A tryptophan, set in a helix rich in arginine and valine, is the most distinctive residue of this site on a PilZ domain-containing protein from Novosphingobium. The binder is a 79-residue minibinder.

Target sequence: MTTGRRGNGRLHVRLPARLVTHTATRQVVLSDLSCNGARVLMHEPLAIGCEVVLEWDRFDAFGTVVWCHADRSGIAFIDPVEKAVLIATRALDDRARLPQDRELVRQVAKRWVEGSARL

Starting binder: SVIFDSKNPSEEDLREMRRILREAVARPEGEPVTVILIVNGVVADLNFYLRDGKLVMAIEFKNPPPPIETFDLKALGLQ

Predicted starting complex, target first:
């Protein structure tokens, strides 16, 4: 019989998310999610100990920033996120890989670059 | 990394993109400036760098989509 590794259920994703603090809301990228925490990518770090709500799609989780390194930050959740949320988050990440949606991103990226030249 | 999250950039967004492109061309050849673009829930890394006197935009996504097969329902007798 194999032993379960319940605390090691970690998703690797790349999804848009937001960090809501007392003073601001920041766009971030959710890169890892477990029942007990998350890793996000953000432009400018928040202070360690900062209380945040992480919001992605229809979900949220309350926690604190526990580490920062370069543009990556770790969040420890106050209350564990349910496994059903992890399953649903995996499905969101799977859908973000559709070829039509990626082609739209390429078209939009070109619009940003070309538009910047017309200023 | 700066994060852009609009299909239709405003004039302010375009000014920010212009600053990023100026930064990229000021760096040594091949050294990228990376920004993130989000469109309809899809996240891409945009890597801008000089190569052979041109600006390259290399667009990276997480993992290619899984392979799929599609079938005609009538051909399988399911309609």
């Amino acid at each position: 019989m194999t032993t379960g590794r319940r605390g090691n259920g970690r998703l690797h994703v790349r999804l848009p998310a937001r960090l809501v603090t007392h003073t601001a809301t920041r766009q971030v990228v959710l890169s890892d999610l477990s029942c007990n925490g998350a890793r996000v990518l953000m432009h400018e770090p928040l202070a360690i100990g900062c209380e945040v709500v992480l919001e992605w799609d229809r979900f949220d989780a309350f926690g604190t920033v526990v580490w920062c390194h370069a543009d990556r930050s770790g969040i420890a959740f106050i209350d564990p996120v349910e496994k059903a949320v992890l399953i649903a988050t995996r499905a969101l990440d799977d859908r973000a890989r559709l070829p039509q949606d990626r082609e739209l991103v390429r078209q939009v990226a070109k619009r940003w670059v070309e538009g910047s030249a017309r200023l | 990394s700066v994060i852009f999250d609009s299909k239709n950039p405003s004039e302010e967004d375009l000014r920010e993109m212009r600053r990023i492109l100026r930064e990229a061309v000021a760096r040594p050849e091949g050294e990228p400036v990376t920004v993130i673009l989000i469109v309809n829930g899809v996240v891409a890394d945009l890597n801008f760098y000089l190569r052979d006197g041109k600006l390259v935009m290399a667009i990276e996504f997480k993992n290619p989509p899984p392979p799929i097969e599609t079938f005609d329902l009538k051909a399988l007798g399911l309609q």

That tryptophan is the target's Trp112, and the site continues along its helix and onto the strands and loops around Arg14 and Gln27. All structures and outcomes here are computed, with no experiment behind them. Each trial alters the incumbent, the best design so far, and is compared with it. Replaced residues always belong to the binder, and the residues they touch belong to the target.

Problem: Trial 1 puts isoleucine in place of Phe4, a loop residue resting against Trp112. Is this predicted to be affinity-enhancing, affinity-reducing or affinity-neutral?

Solution: Affinity-reducing in the prediction, so the incumbent stays. Ile4 still reaches Trp112, but binder Leu37 no longer does. A branched side chain probably covers the flat indole less well than a ring.

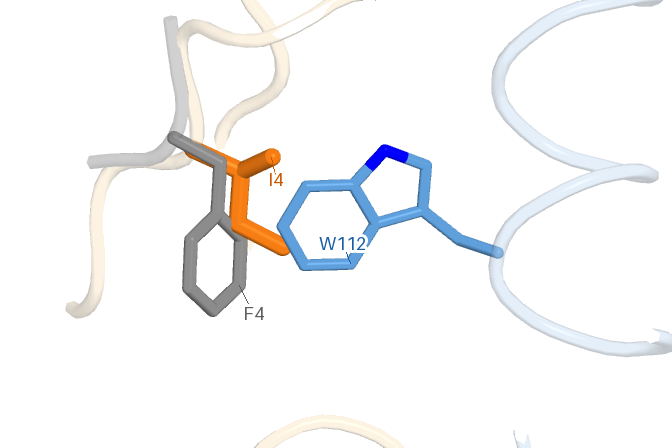
Isoleucine in place of Phe4 beside target Trp112, with the old side chain gray, the new one orange and target residues blue. Here and below, any dashes link polar atoms that lie close in one sampled model; the text counts only contacts that most of the models share.

Problem: Loop residue Lys62 forms a salt bridge with Asp93, touches Val13 and Arg14, lies near the like-charged Arg97 and hydrogen-bonds through its backbone to Arg102. How would proline in place of Lys62 change the modelled interaction?

Solution: It would weaken it, and the replacement is dropped. Pro62 keeps only the Arg14 contact. Losing the salt bridge and hydrogen bond likely outweighs any relief from repulsion by Arg97.

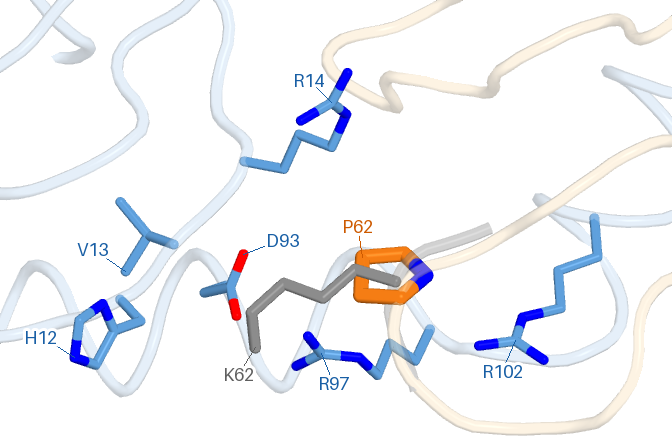
Proline in place of Lys62, with target Arg14, Asp93, Arg97 and Arg102.

Problem: Trial 3 combines proline in place of Val2, a loop residue against His43, with asparagine in place of Arg18, which hydrogen-bonds from the first helix to the backbone of Ser116. What does the pair do to predicted affinity?

Solution: It leaves it about the same, and neither is kept. Pro2 still meets His43, while the shorter Asn18 only grazes Ser116. That hydrogen bond seems dispensable, although the two effects could offset each other.

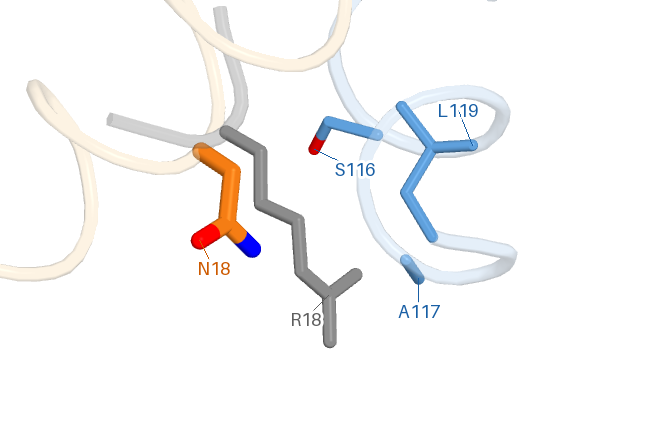
Asparagine in place of Arg18, with target Ser116, Ala117 and Leu119.

Problem: Pro67, in the fourth strand, has no lasting contact with the target. Would leucine in place of Pro67 tighten or loosen the modelled grip?

Solution: Tighten it, and this design becomes the incumbent. Leu67 lies against Arg102 and Arg106, whose long hydrocarbon stems plausibly suit a nonpolar partner. Contacts also shift elsewhere, with binder Asn40 gaining Leu104 and binder Leu37 losing Trp112, so the benefit may not be purely local.

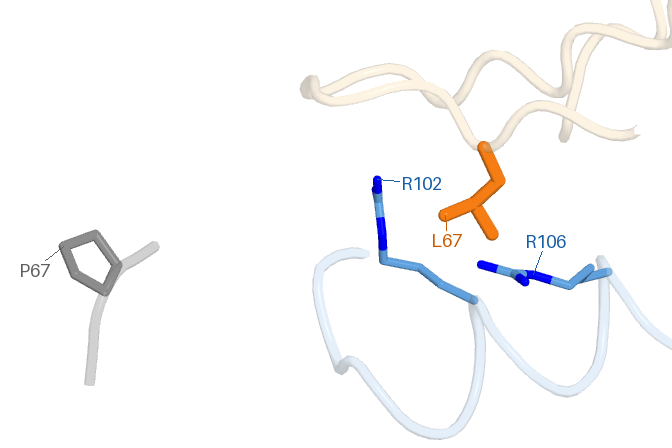
Leucine in place of Pro67 beside target Arg102 and Arg106, with the old binder laid onto the new pose.

Problem: Trial 5 has phenylalanine in place of Asn40, a loop residue touching Leu104, and glutamate in place of Asp45, which forms a salt bridge from the second strand to Arg14. Is the pair expected to enhance affinity, reduce it or be neutral?

Solution: Roughly neutral in the model, so the incumbent stands. Phe40 spreads across Leu104, Val105 and Val108, but Glu45 loses the salt bridge despite keeping the charge. A hydrophobic gain may be cancelling a polar loss.

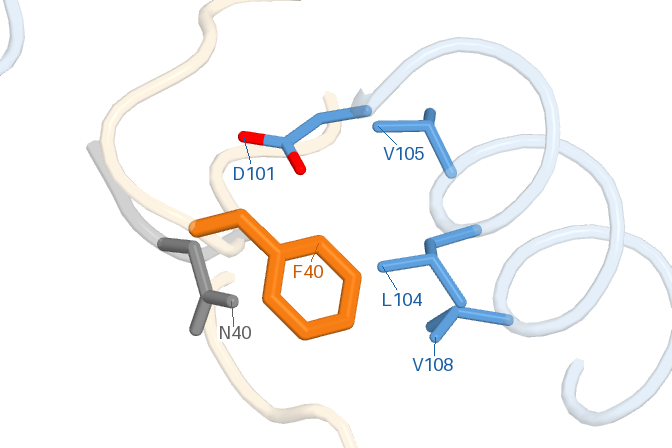
Phenylalanine in place of Asn40, with target Asp101, Leu104, Val105 and Val108.

Problem: Loop residue Asn8 hydrogen-bonds to Arg111. How would tyrosine in place of Asn8 change the predicted interaction?

Solution: It likely wouldn't change it, and Asn8 stays. Tyr8 leans against Arg111 without the hydrogen bond. Aromatic rings pair well with arginine, so one kind of contact may simply stand in for the other.

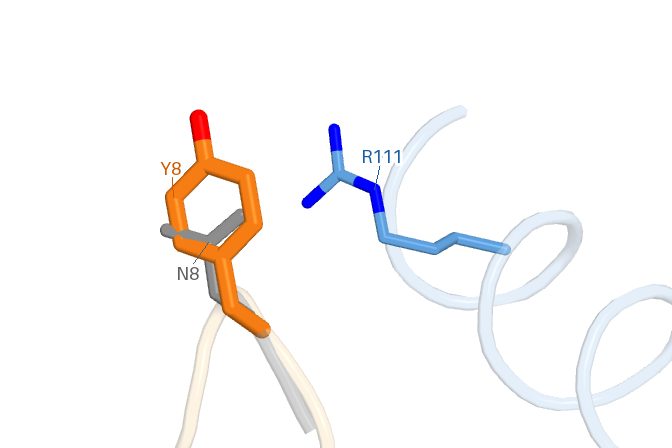
Tyrosine in place of Asn8, with target Arg111.

Problem: Trial 7 puts phenylalanine in place of Leu21, which touches Val113 from the first helix, and lysine in place of Glu69, a fourth-strand residue lying against Lys110 and salt-bridged to Arg106. What happens to computed affinity?

Solution: It falls, and both replacements are discarded. Phe21 keeps Val113, but Lys69 has no stable target contact, and binder Met17, Leu67 and Phe71 each lose a partner. Putting a positive charge beside Arg106 and Lys110 is the likelier cause, though the trial cannot separate the two replacements.

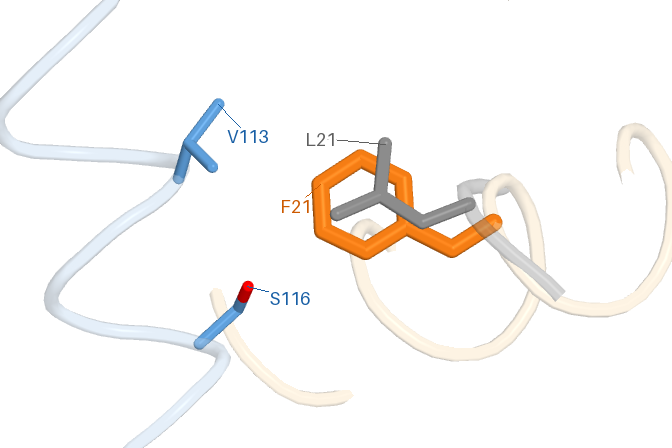
Phenylalanine in place of Leu21, with target Val113 and Ser116.

Problem: Leu76, in the binder's last loop, touches Val113 and Ala117. Would alanine in place of Leu76 tighten or loosen the predicted grip?

Solution: Probably neither, and the incumbent is unchanged. Ala76 only brushes Ala117, while binder Met17 loses Val113 and binder Phe71 loses Glu114. Leucine's bulk seems to contribute little at this edge of the interface.

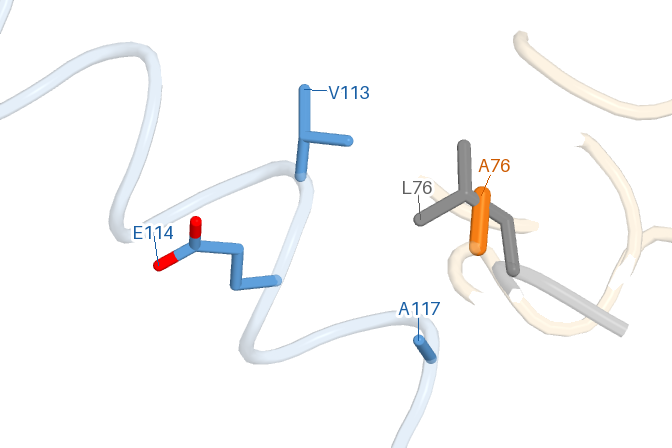
Alanine in place of Leu76, with target Val113, Glu114 and Ala117.

Problem: Loop residue Pro64 makes only glancing contact with Arg102. How should leucine in place of Pro64 be categorised: predicted to enhance affinity, to reduce it, or neutral?

Solution: Affinity-enhancing as computed, giving a new incumbent that carries Leu64 and Leu67. Leu64 settles against Arg97 and Arg102, although binder Lys62 and Asn63 give up hydrogen bonds to His12 and Arg102 respectively. As at position 67, covering arginine stems with leucine is a plausible reason, and removing proline may also let the loop adjust.

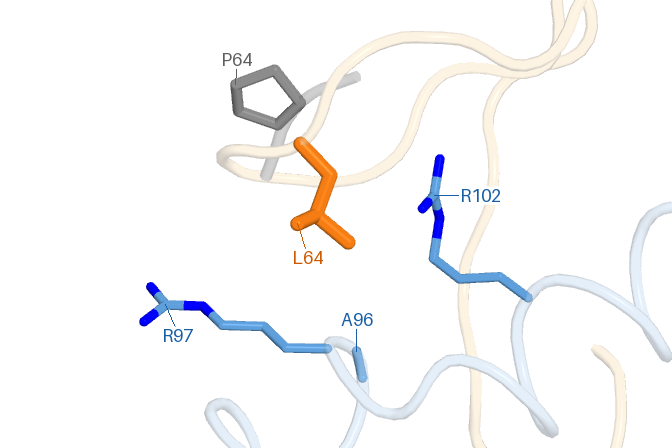
Leucine in place of Pro64, with target Ala96, Arg97 and Arg102.

Problem: Val42, in the second strand, sits against Asp101 and Val105. How would tyrosine in place of Val42 alter the modelled interaction?

Solution: It would weaken it, so Val42 remains. Tyr42 reaches Arg97 and Asp101 but leaves Val105, and binder Lys62 loses Val13. The ring may be too large for the space, trading a close hydrophobic fit for charged surroundings.

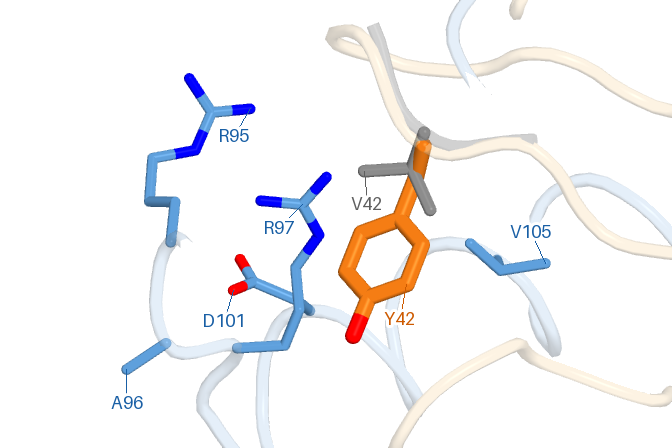
Tyrosine in place of Val42, with target Arg97, Asp101 and Val105.

Problem: Ile3, in the binder's opening loop, rests on the target strand at Gln27 and Val28. What does tyrosine in place of Ile3 do to predicted affinity?

Solution: It reduces it sharply, and the incumbent holds. Tyr3 keeps Gln27 but loses Val28, and binder Ile38 comes away from Gln27. The spot appears to fit a branched aliphatic side chain much better than a long ring with a polar tip.

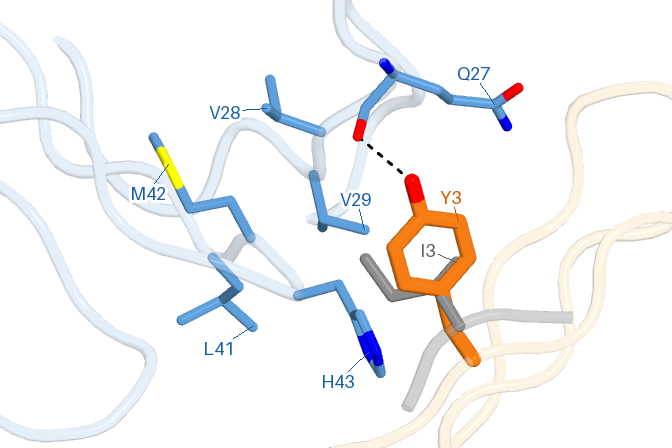
Tyrosine in place of Ile3, with target Gln27, Val28, Val29 and His43.

Problem: Phe48, in the second strand, touches Val113. Would tyrosine in place of Phe48 tighten or loosen the computed grip?

Solution: Neither, most likely, and it is not adopted. Tyr48 keeps Val113, while binder Met57 gains Lys110 and binder Phe71 loses Glu114. The ring presumably does the same job with or without a hydroxyl.

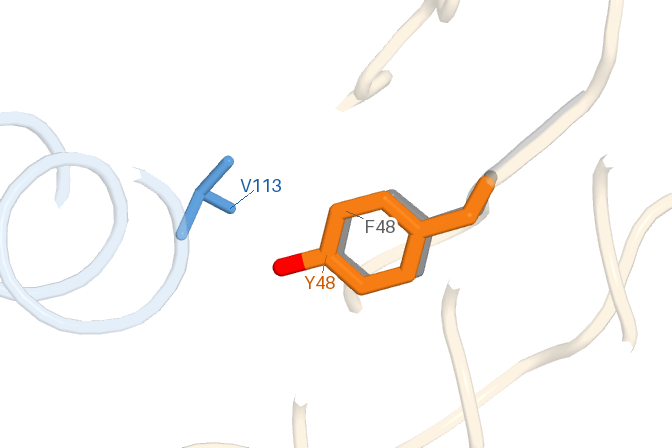
Tyrosine in place of Phe48, with target Val113.

Problem: Trial 13 pairs methionine in place of Phe61, a loop residue against Arg102 and Val105, with asparagine in place of Leu76, which touches Val113 and Ala117. Is the predicted effect affinity-enhancing, affinity-reducing or affinity-neutral?

Solution: Affinity-enhancing in the model, and both replacements join the incumbent. Met61 keeps the same partners, and Asn76 retains only Ala117. Binder Val42 gains Arg97, while binder Lys62 is no longer near that like charge. Flexible methionine may fit more easily, or asparagine may suit an exposed edge, but the contacts give no clear explanation and neither can be credited alone.

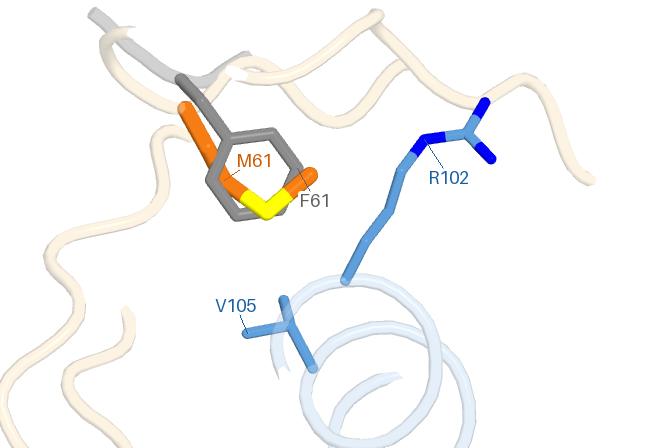
Methionine in place of Phe61, with target Arg102 and Val105.

Problem: Trial 14 has alanine in place of Ile3, which touches Gln27 and Val28, and lysine in place of Arg18, which now lies against Leu119 and hydrogen-bonds to the backbones of Ser116 and Leu119. How would this change the predicted interaction?

Solution: It would weaken it greatly, so neither is carried forward. Ala3 scarcely reaches Gln27, and Lys18 keeps the bond to Ser116 but loses Leu119. Earlier trials found position 3 sensitive and position 18 seemingly tolerant, which points to the lost isoleucine without proving it.

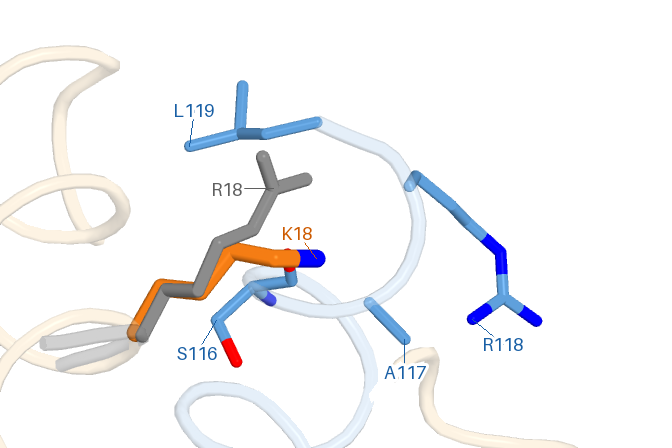
Lysine in place of Arg18, with target Ser116, Arg118 and Leu119.

Problem: Val2, in the opening loop, leans on His43. What does alanine in place of Val2 do to expected affinity?

Solution: It leaves it essentially alone, and Val2 stays. Ala2 and binder Ser1 both hydrogen-bond to His43 through their backbones. Together with the earlier proline, this suggests that the side chain here matters little.

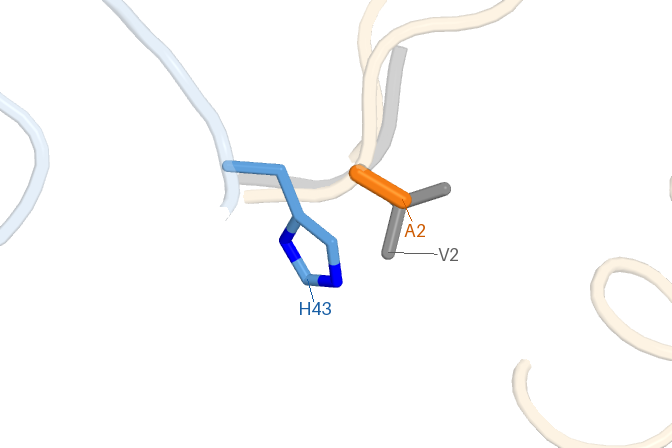
Alanine in place of Val2, with target His43.

Problem: Phe4 still rests against Trp112 from the opening loop. Would tryptophan in place of Phe4 tighten or loosen the modelled grip?

Solution: Likely neither, so the incumbent is retained. Trp4 keeps the Trp112 contact, with gains and losses scattered elsewhere. Since isoleucine fared worse here, an aromatic face seems useful, while a larger one adds nothing evident.

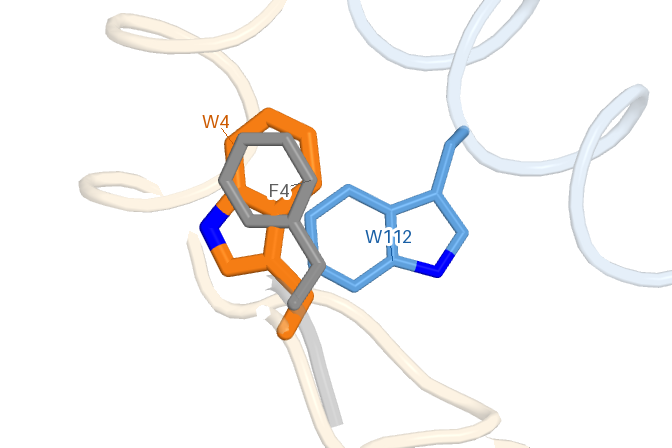
Tryptophan in place of Phe4, with target Trp112.

The best design overall comes from trial 13 and carries Met61, Leu64, Leu67 and Asn76. It is predicted to bind far better than the start, and its interface is modelled with confidence.

Final binder: SVIFDSKNPSEEDLREMRRILREAVARPEGEPVTVILIVNGVVADLNFYLRDGKLVMAIEMKNLPPLIETFDLKANGLQ

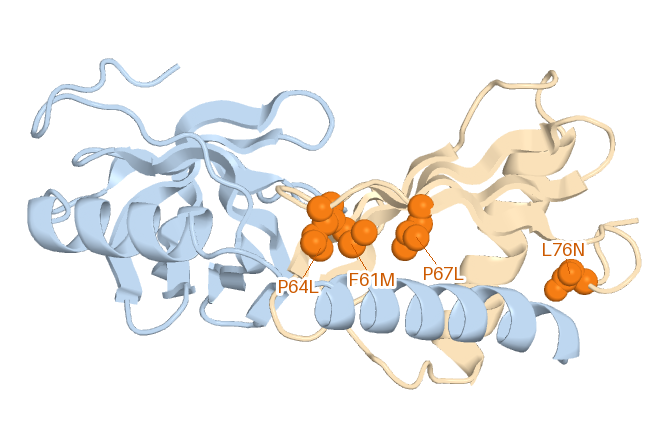
The whole final complex, with the target pale blue, the binder pale orange and the side chains that differ from the start as orange spheres.

The predictions favor a binder that holds both the target's Trp112 helix and its strand at Gln27 and Val28. Binder position 3 is best served by isoleucine, and position 4 by an aromatic ring, which joins Pro9, Leu14 and Met17 around Trp112. Position 42 prefers compact valine against Val105. Leucines at 64 and 67 suit the target's Arg97, Arg102 and Arg106, and Met61 with Asn76 is favored as a pair.

The models also favor keeping complementary charges, with binder Lys62 facing Asp93 and probably binder Glu69 facing Arg106. Binder positions 2, 8, 48 and 76 tolerate the alternatives tried. The choices they disfavor are tyrosine at 3 or 42, isoleucine at 4 and proline at 62, and, on the less certain evidence of paired replacements, alanine at 3 and lysine at 69.